# Designing a minibinder against a SLAP domain-containing protein

The target was a SLAP domain-containing protein from Fictibacillus, possibly a single domain of it.

Target sequence: MQRLMFEQKWDQTISEQDRALITNLFEQSKHEEGAPVKFTFVRSALNHKGDLLVMCLLHHFGGETLTFSEQELTYYEKGSAVAQSVFTITHTALPPHTSMPWTFIFPKQTVMKQPTLAHGELRL

Starting binder sequence: SEEEEEALDELIRKLKEAIERDDLDEAREALRSFLEEYPDVDKMFLYQLLFNMEYKNPDKKEIIEKVMEVLE

Computed backbone of the complex, before any changes:
């Protein structure tokens, strides 16, 4: 019963390639056991200022609407903490049993190590 | 608000069109005008919309990054 949701404006800006990638990752990760909130890594990048952008599927497995607020997240590469910051998703909430792609932007000053931009992991 | 959501739809349309034409001034003006009307908008949300556009259109990376500077 887990559903994939694209936030409406976000959806207007993604490529068909990304939509297919995200849909495939959702199908592979929608049945995960464990914590009520988890992340599936999609990709990372640096912008021109050195901020780290981490796109993930945010999985909400709980039965209540999730308002993602004031949540500390740590981004890891190969088990090493690379960046840590606090996030609020103000534009939308997640309905019960819903996964949504989202990009978490770590300002340069919160980046503790040079990112490799290889596969990473976002943790609560 | 429904009005803000419609204005955001219009902003996305204007940005896509200006970027396709490589019209940096038009793109910047569209974004600045939106921010003047909706000063409380989540700029990080707008930033990731532009980032999606950049990934979709890598040939437009330079112009999109200059548009992103309006949010900084």
């Amino acid at each position: 019963m887990q559903r994939l949701m694209f936030e409406q404006k976000w959806d207007q800006t993604i490529s068909e390639q990304d939509r297919a990638l995200i849909t495939n990752l959702f199908e592979q990760s929608k049945h995960e056991e464990g914590a009520p909130v988890k992340f599936t890594f999609v990709r990372s990048a640096l912008n021109h200022k050195g901020d780290l952008l981490v796109m993930c599927l945010l999985h909400h497995f709980g039965g209540e609407t999730l308002t993602f607020s004031e949540q500390e997240l740590t981004y890891y590469e190969k088990g090493s903490a690379v960046a840590q910051s606090v996030f609020t998703i103000t534009h939308t909430a997640l309905p019960p049993h819903t996964s949504m792609p989202w990009t978490f932007i770590f300002p340069k000053q919160t980046v503790m190590k040079q990112p490799t931009l290889a596969h990473g992991e976002l943790r609560l | 608000s429904e009005e803000e959501e419609e204005a955001l739809d219009e902003l996305i349309r204007k940005l896509k069109e200006a970027i396709e034409r490589d019209d940096l001034d038009e793109a910047r003006e569209a974004l600045r005008s939106f921010l003047e009307e909706y000063p409380d908008v989540d700029k990080m949300f707008l930033y990731q919309l532009l980032f999606n556009m950049e990934y979709k259109n890598p040939d437009k990376k330079e112009i999109i990054e200059k548009v992103m500077e309006v949010l900084e």

All structures and binding effects described here came from computation, not from measurement.

## L49F

The replacement L49F, in the binder's third helix, was expected to reduce affinity. Leucine had packed against target residues K9, W10 and T13, and phenylalanine touched the same residues. A few contacts even appeared elsewhere, so the contacts did not explain the result. A rigid aromatic ring may simply have fitted this space less comfortably. The starting design remained the running best.

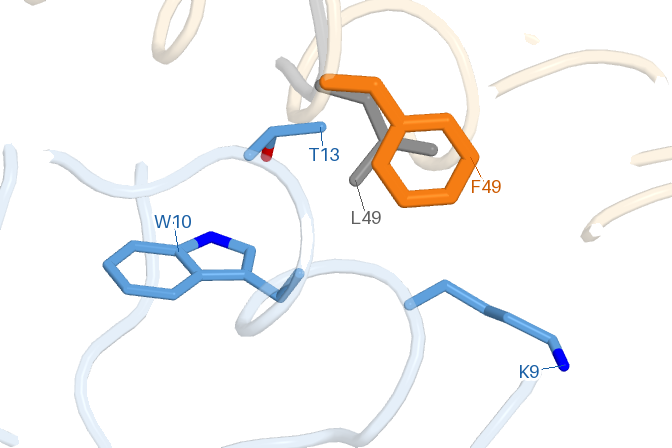
L49F beside target K9, W10 and T13, with the old side chain in gray, the new one in orange and target residues in blue. Dashes in these pictures mark polar contacts in a single prediction; the description keeps to bonds found in a majority of the models.

## F45L

For F45L, also in the third helix, the predicted effect was negative. The phenylalanine ring had lain against target E7, K9, H91 and W102, whereas leucine reached only H91. This broad patch, with its aromatic rings and the hydrocarbon stem of a lysine, probably needed a larger, flatter side chain to cover it. The mutant was set aside.

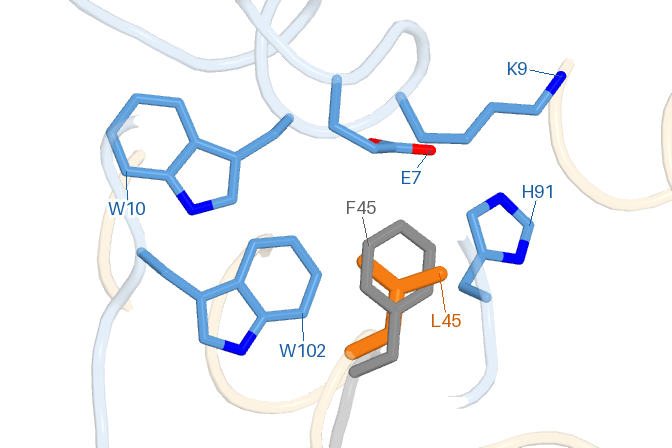
F45L with target E7, K9, W10, H91 and W102.

## Y47M

Y47M left predicted affinity essentially unchanged. The binder's tyrosine had hydrogen-bonded to target N47 and packed against target L53 and I105. Methionine kept only the I105 contact, while binder E65 came to rest against target H48. Apparently neither the ring nor its hydrogen bond was indispensable. With no advantage to show, the replacement was not kept.

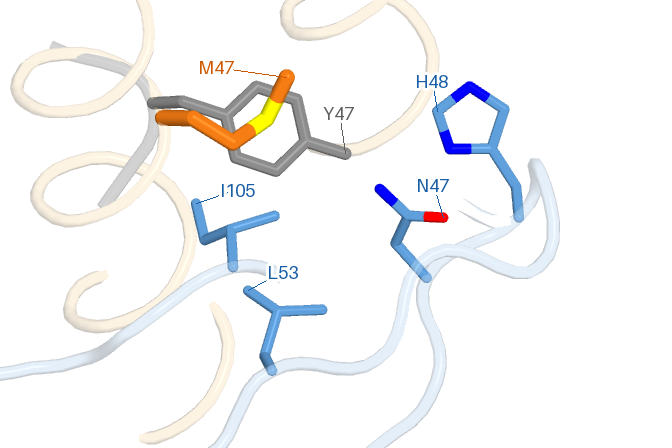
Y47M with target N47, H48, L53 and I105.

## Y55L

Y55L, farther along the third helix, was expected to enhance affinity. Tyrosine had touched target D18 and R43, and leucine touched only R43. Nearby, binder F51 gained packing against target T103. A compact hydrophobic side chain can lie along the stem of an arginine, and removing the ring may have let the helix settle more closely. This mutant became the running best.

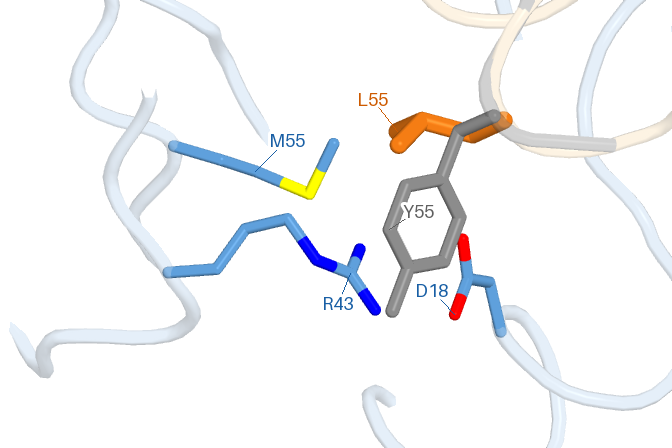
Y55L with target D18, R43 and M55.

## L8W + N52G + E72D

The predicted effect of L8W + N52G + E72D was negative. Binder N52 had packed against target W10 and T13 and hydrogen-bonded to T13, but glycine only grazed target S15 and R43. In the first helix, tryptophan met target Q12 and T13 instead of K9, while the terminal aspartate traded target K49 for a hydrogen bond to H48.

The binder shifted, and its E5 and D9 lost their salt bridges to target K9, although its E4 formed one. Either the added bulk or the missing asparagine could have moved it. None of these replacements was retained.

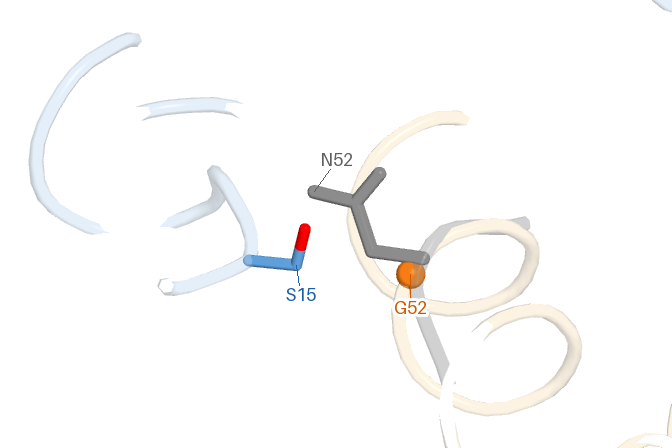
N52G near target S15, with the old binder laid onto the new pose.

## K16T + Y47V + Q48L

Together, K16T + Y47V + Q48L were expected to reduce affinity greatly. Binder Q48 had hydrogen-bonded to target W10 and to the backbone of target T103. Leucine still packed in that area but could form neither bond. Threonine lost the lysine's hydrogen bond to the backbone of target Q12, and valine kept only target I105.

Leaving polar groups unpaired inside an interface is costly, which made Q48L a plausible cause, though it was not tested alone. The Y55L design stayed the running best.

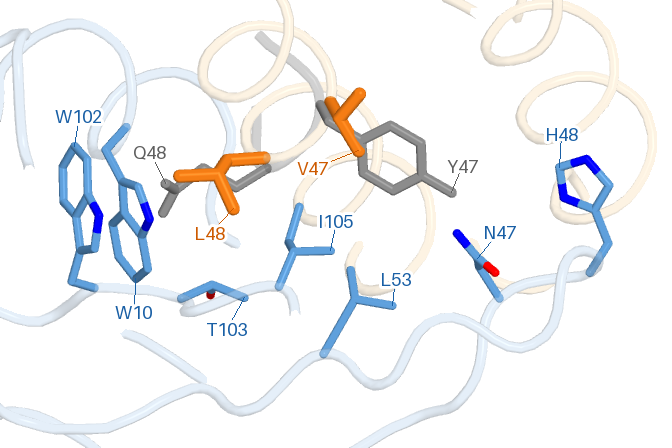
Q48L and Y47V with target W10, N47, H48, L53, W102, T103 and I105.

## D9S + I12E + E69R

D9S + I12E + E69R had a strongly negative predicted effect. The mutant could not be placed on the target with confidence, so its contacts were unknown. Beforehand, binder D9 had formed a salt bridge with target K9 and a hydrogen bond with target Q12, and binder I12 had packed against both. Binder E69 had merely brushed target H48. Shortening the acid and putting a charge in place of the isoleucine may have undone the first helix's hold. The mutant was discarded.

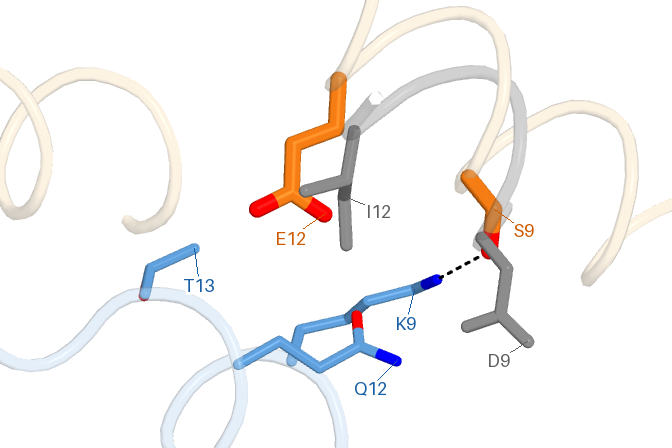
I12E and D9S with target K9, Q12 and T13.

## L8I + K56L + E72R

A large reduction in affinity was expected from L8I + K56L + E72R. Isoleucine still touched target K9, and the new leucine still touched target S15. Arginine gave up the packing against target K49 but formed a salt bridge with target D51.

These contacts offered little explanation for so large a loss. A positive charge near target K49, or a hydrophobic group beside polar S15, might have been unfavorable. The running best did not change.

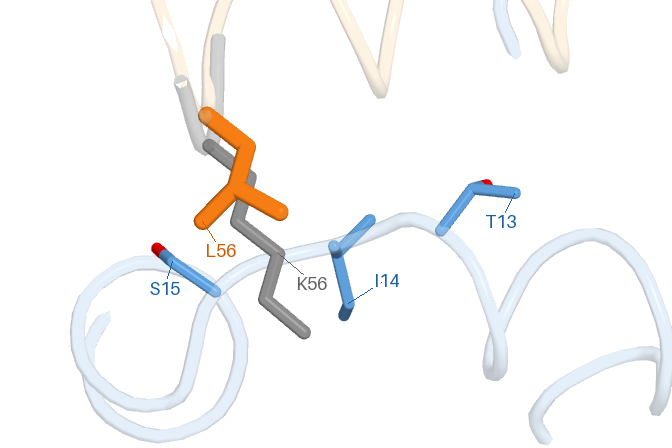
K56L with target T13, I14 and S15.

## L49P

L49P was expected to reduce affinity sharply. Proline kept contact with target T13, including a backbone hydrogen bond, but lost target K9 and W10. Binder E5 and F45 also lost contacts with target K9, and binder Y47 lost its bond to target N47. Proline lacks the backbone NH that a helix relies on, so it probably distorted the main binding helix. Leucine stayed.

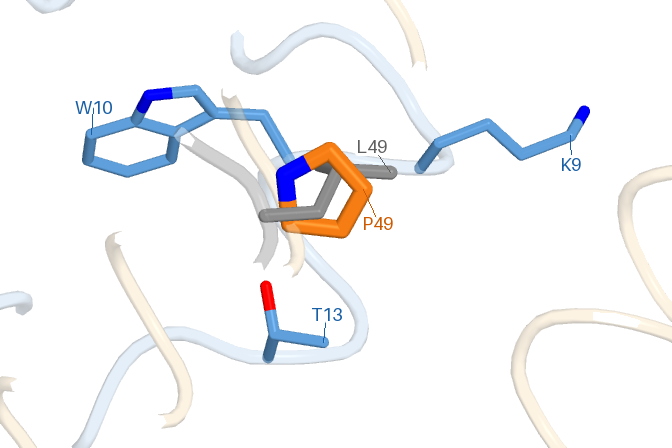
L49P with target K9, W10 and T13.

## D9E + Q48E + L55P

For D9E + Q48E + L55P, the predicted effect was strongly negative. Glutamate at binder position 9 touched target K9 without the former salt bridge or the bond to target Q12. At position 48, glutamate packed against target W102 and T103 but lost both of glutamine's hydrogen bonds. Proline still met target R43.

An unpaired charge in the interface, a proline in the helix and the lost salt bridge could each have contributed. The mutant was not carried forward.

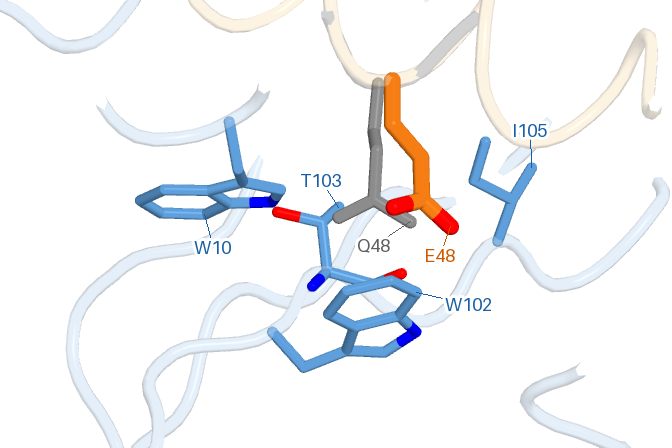
Q48E with target W10, W102, T103 and I105.

## Y47H + N52Y + E69A

Y47H + N52Y + E69A was expected to reduce affinity by a wide margin. Histidine kept the bond to target N47 but lost target L53, and alanine had no lasting contact. The new tyrosine hydrogen-bonded to target W10 and T103 and extended its packing to target I14 and M55.

However, binder Q48 and L49 both stopped packing against target W10, and binder I12 left target Q12. The large ring may have gained its contacts by crowding out its neighbors. The running best was still the Y55L design.

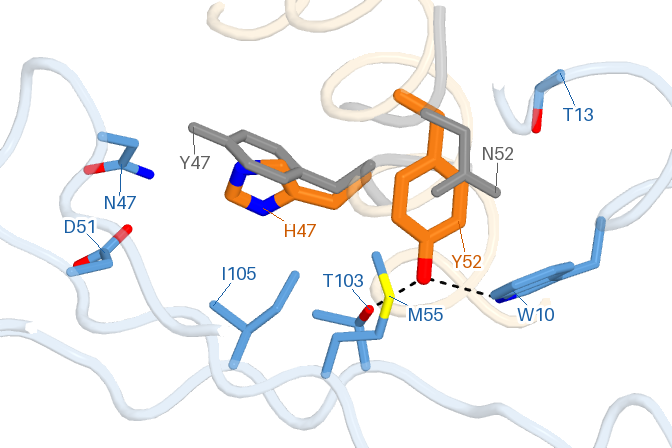
N52Y and Y47H with target W10, T13, N47, D51, M55, T103 and I105.

## Y47E + E69K + E72D

The predicted effect of Y47E + E69K + E72D was positive. Binder E47 kept the bond to target N47 and the packing against I105, although it lost target L53 and lay near the like charge of target D51. Lysine, in the fourth helix, packed against target H48. Aspartate hydrogen-bonded to that histidine and formed a salt bridge with target K49. Binder M44 and F51 also gained target P107 and M55, respectively.

A better hold on the target's H48–K49 loop may have outweighed the repulsion, but no single replacement could be credited. All three joined Y55L in the new running best.

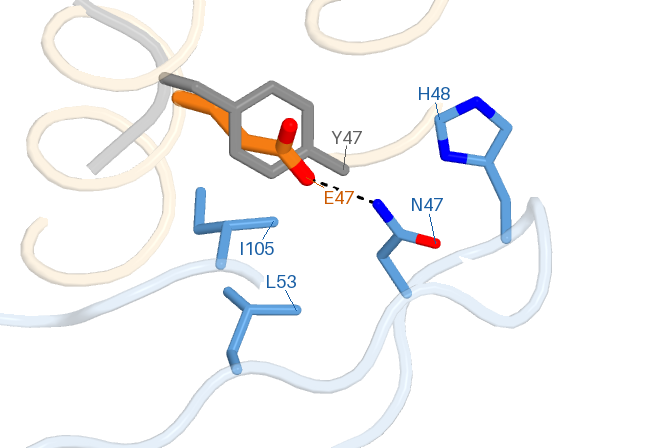
Y47E with target N47, H48, L53 and I105.

## E47L + F51M + K56R

A large drop in affinity was expected for E47L + F51M + K56R. Leucine moved no charge toward target D51, but neither could it hydrogen-bond to target N47. Binder F51 had covered target A45, L53, M55 and T103, whereas methionine reached only L53. Arginine added target I14 to the existing S15 contact.

Since position 47 had earlier tolerated methionine, uncovering the hydrophobic strand surface beneath F51 seemed the likelier cause, though this was not isolated. The mutant was dropped.

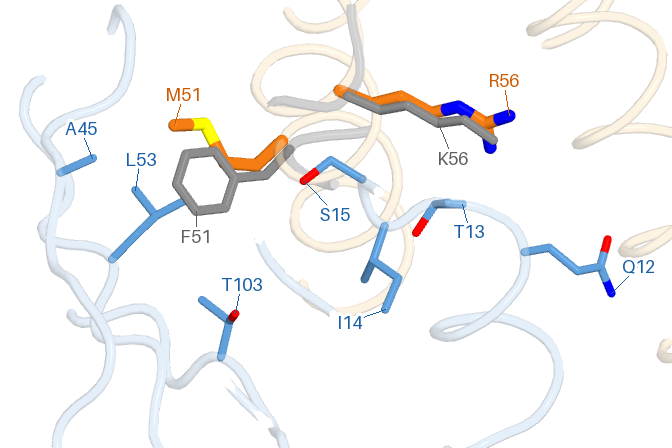
F51M and K56R with target Q12, T13, I14, S15, A45, L53 and T103.

## E5W + E47F + D72S

E5W + E47F + D72S was expected to reduce affinity severely. The binder adopted a different pose. Its position 5 moved from target K9 to H48, its position 47 landed on target K9, W10 and T13, and the serine scarcely reached target Q12 and T13. The replacements had removed acids that paired with target K9, N47 and K49, and these pairings may have helped fix the binder's orientation. The running best stood.

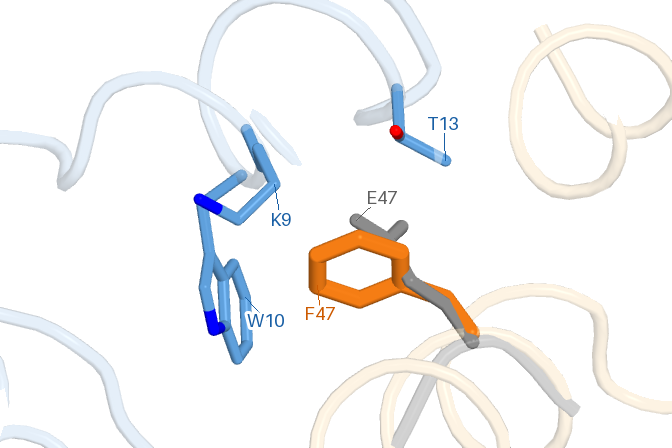
E47F with target K9, W10 and T13, with the old binder laid onto the new pose.

## L8I

The predicted effect of L8I was neutral. Isoleucine packed against target K9 as leucine had, and binder E5 and D9 added some packing against the same lysine. Either hydrophobic shape apparently served, which suggested that K56L or E72R lay behind the earlier loss with L8I + K56L + E72R. Leucine was kept.

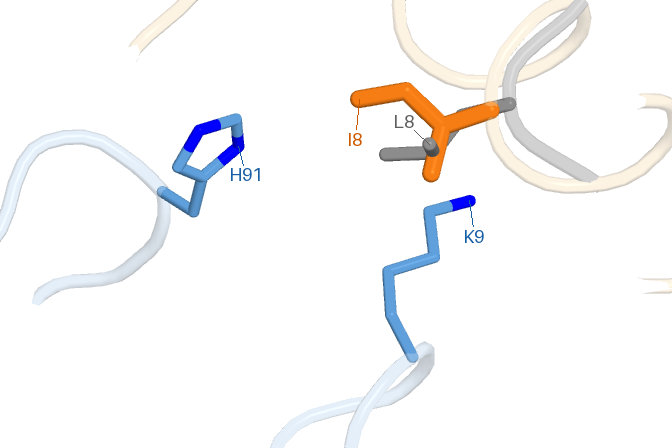
L8I with target K9 and H91.

## L49Y + K69R + D72N

L49Y + K69R + D72N was expected to reduce affinity. Tyrosine hydrogen-bonded to target E7 and still touched K9 and W10, but left T13. Arginine packed against target H48 as lysine had. Asparagine kept the bond to that histidine but, being uncharged, lost the salt bridge to target K49.

Binder E5 also lost its backbone bond to target K9, binder I12 its packing against target Q12, and binder D42 its bond to target T90. The mutant did not displace the running best.

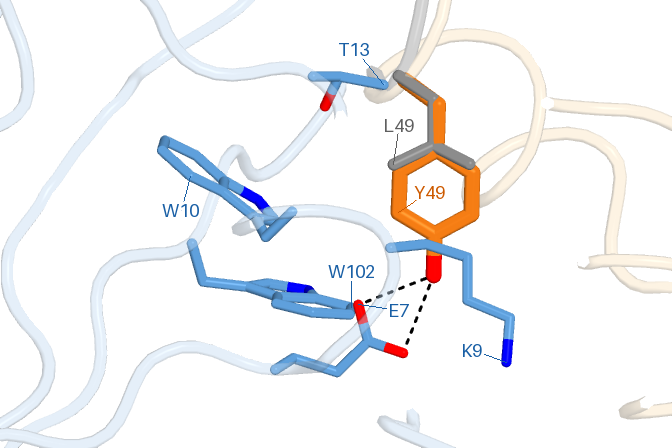
L49Y with target E7, K9, W10, T13 and W102.

## L49Y

On its own, L49Y had a negative predicted effect. Tyrosine again bonded to target E7 and left T13, and binder E5, I12 and D42 lost the same contacts as in the preceding mutant. This replacement was therefore enough to cause those disturbances. Together with L49F, it suggested that an aromatic ring was too bulky here, even one offering a new hydrogen bond. It was not adopted.

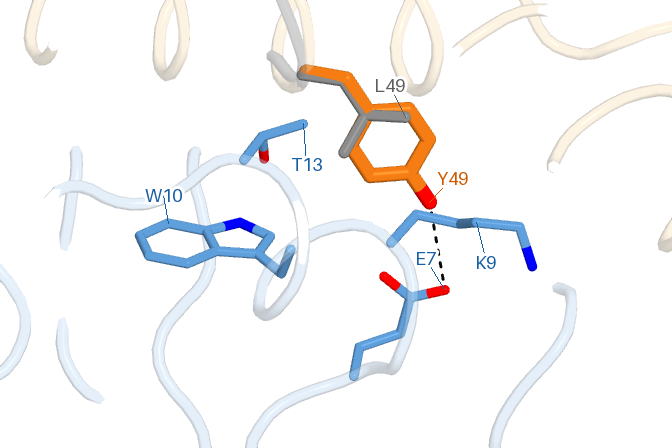
L49Y with target E7, K9, W10 and T13.

## The final design

The best design overall carried Y47E + Y55L + E69K + E72D. It was expected to enhance affinity greatly over the starting binder, and its interface was predicted with confidence.

Final binder sequence: SEEEEEALDELIRKLKEAIERDDLDEAREALRSFLEEYPDVDKMFLEQLLFNMELKNPDKKEIIEKVMKVLD

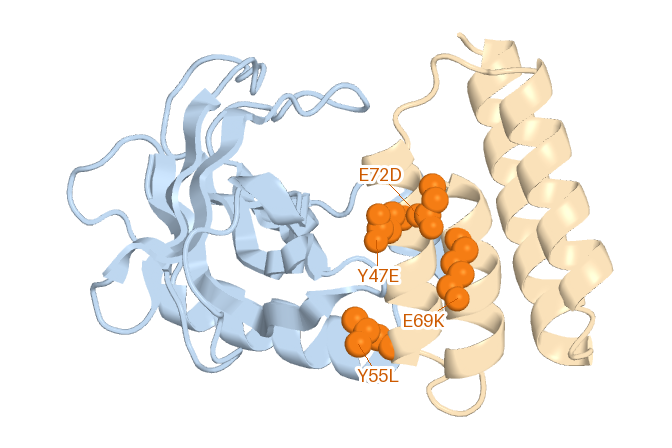
The whole final complex, with the target in pale blue, the binder in pale orange and side chains that differ from the start as orange spheres.

## What this target wants from a binder

The predictions favored an interface carried by the binder's third helix. Single replacements gave the firmest evidence: phenylalanine at binder position 45 over target H91 and W102, leucine at 49 against target K9, W10 and T13, and leucine rather than tyrosine at 55 beside target R43.

Combined mutants suggested, less certainly, keeping binder Q48 and N52 as neutral hydrogen-bonding partners for target W10, T103 and T13, and binder F51 over the hydrophobic strands. At the edges, the favored design placed binder E5, D9 and I12 around target K9 and Q12, and binder K69 and D72 against target H48 and K49. Binder position 8 accepted leucine or isoleucine, and position 47 had some latitude.

The predictions argued against proline in the binding helix, aromatic rings at binder position 49, shrinking F45 and, more tentatively, removing the acids that paired with target lysines. They favored side chains that fitted without disturbing their neighbors, even when a larger one made more contacts.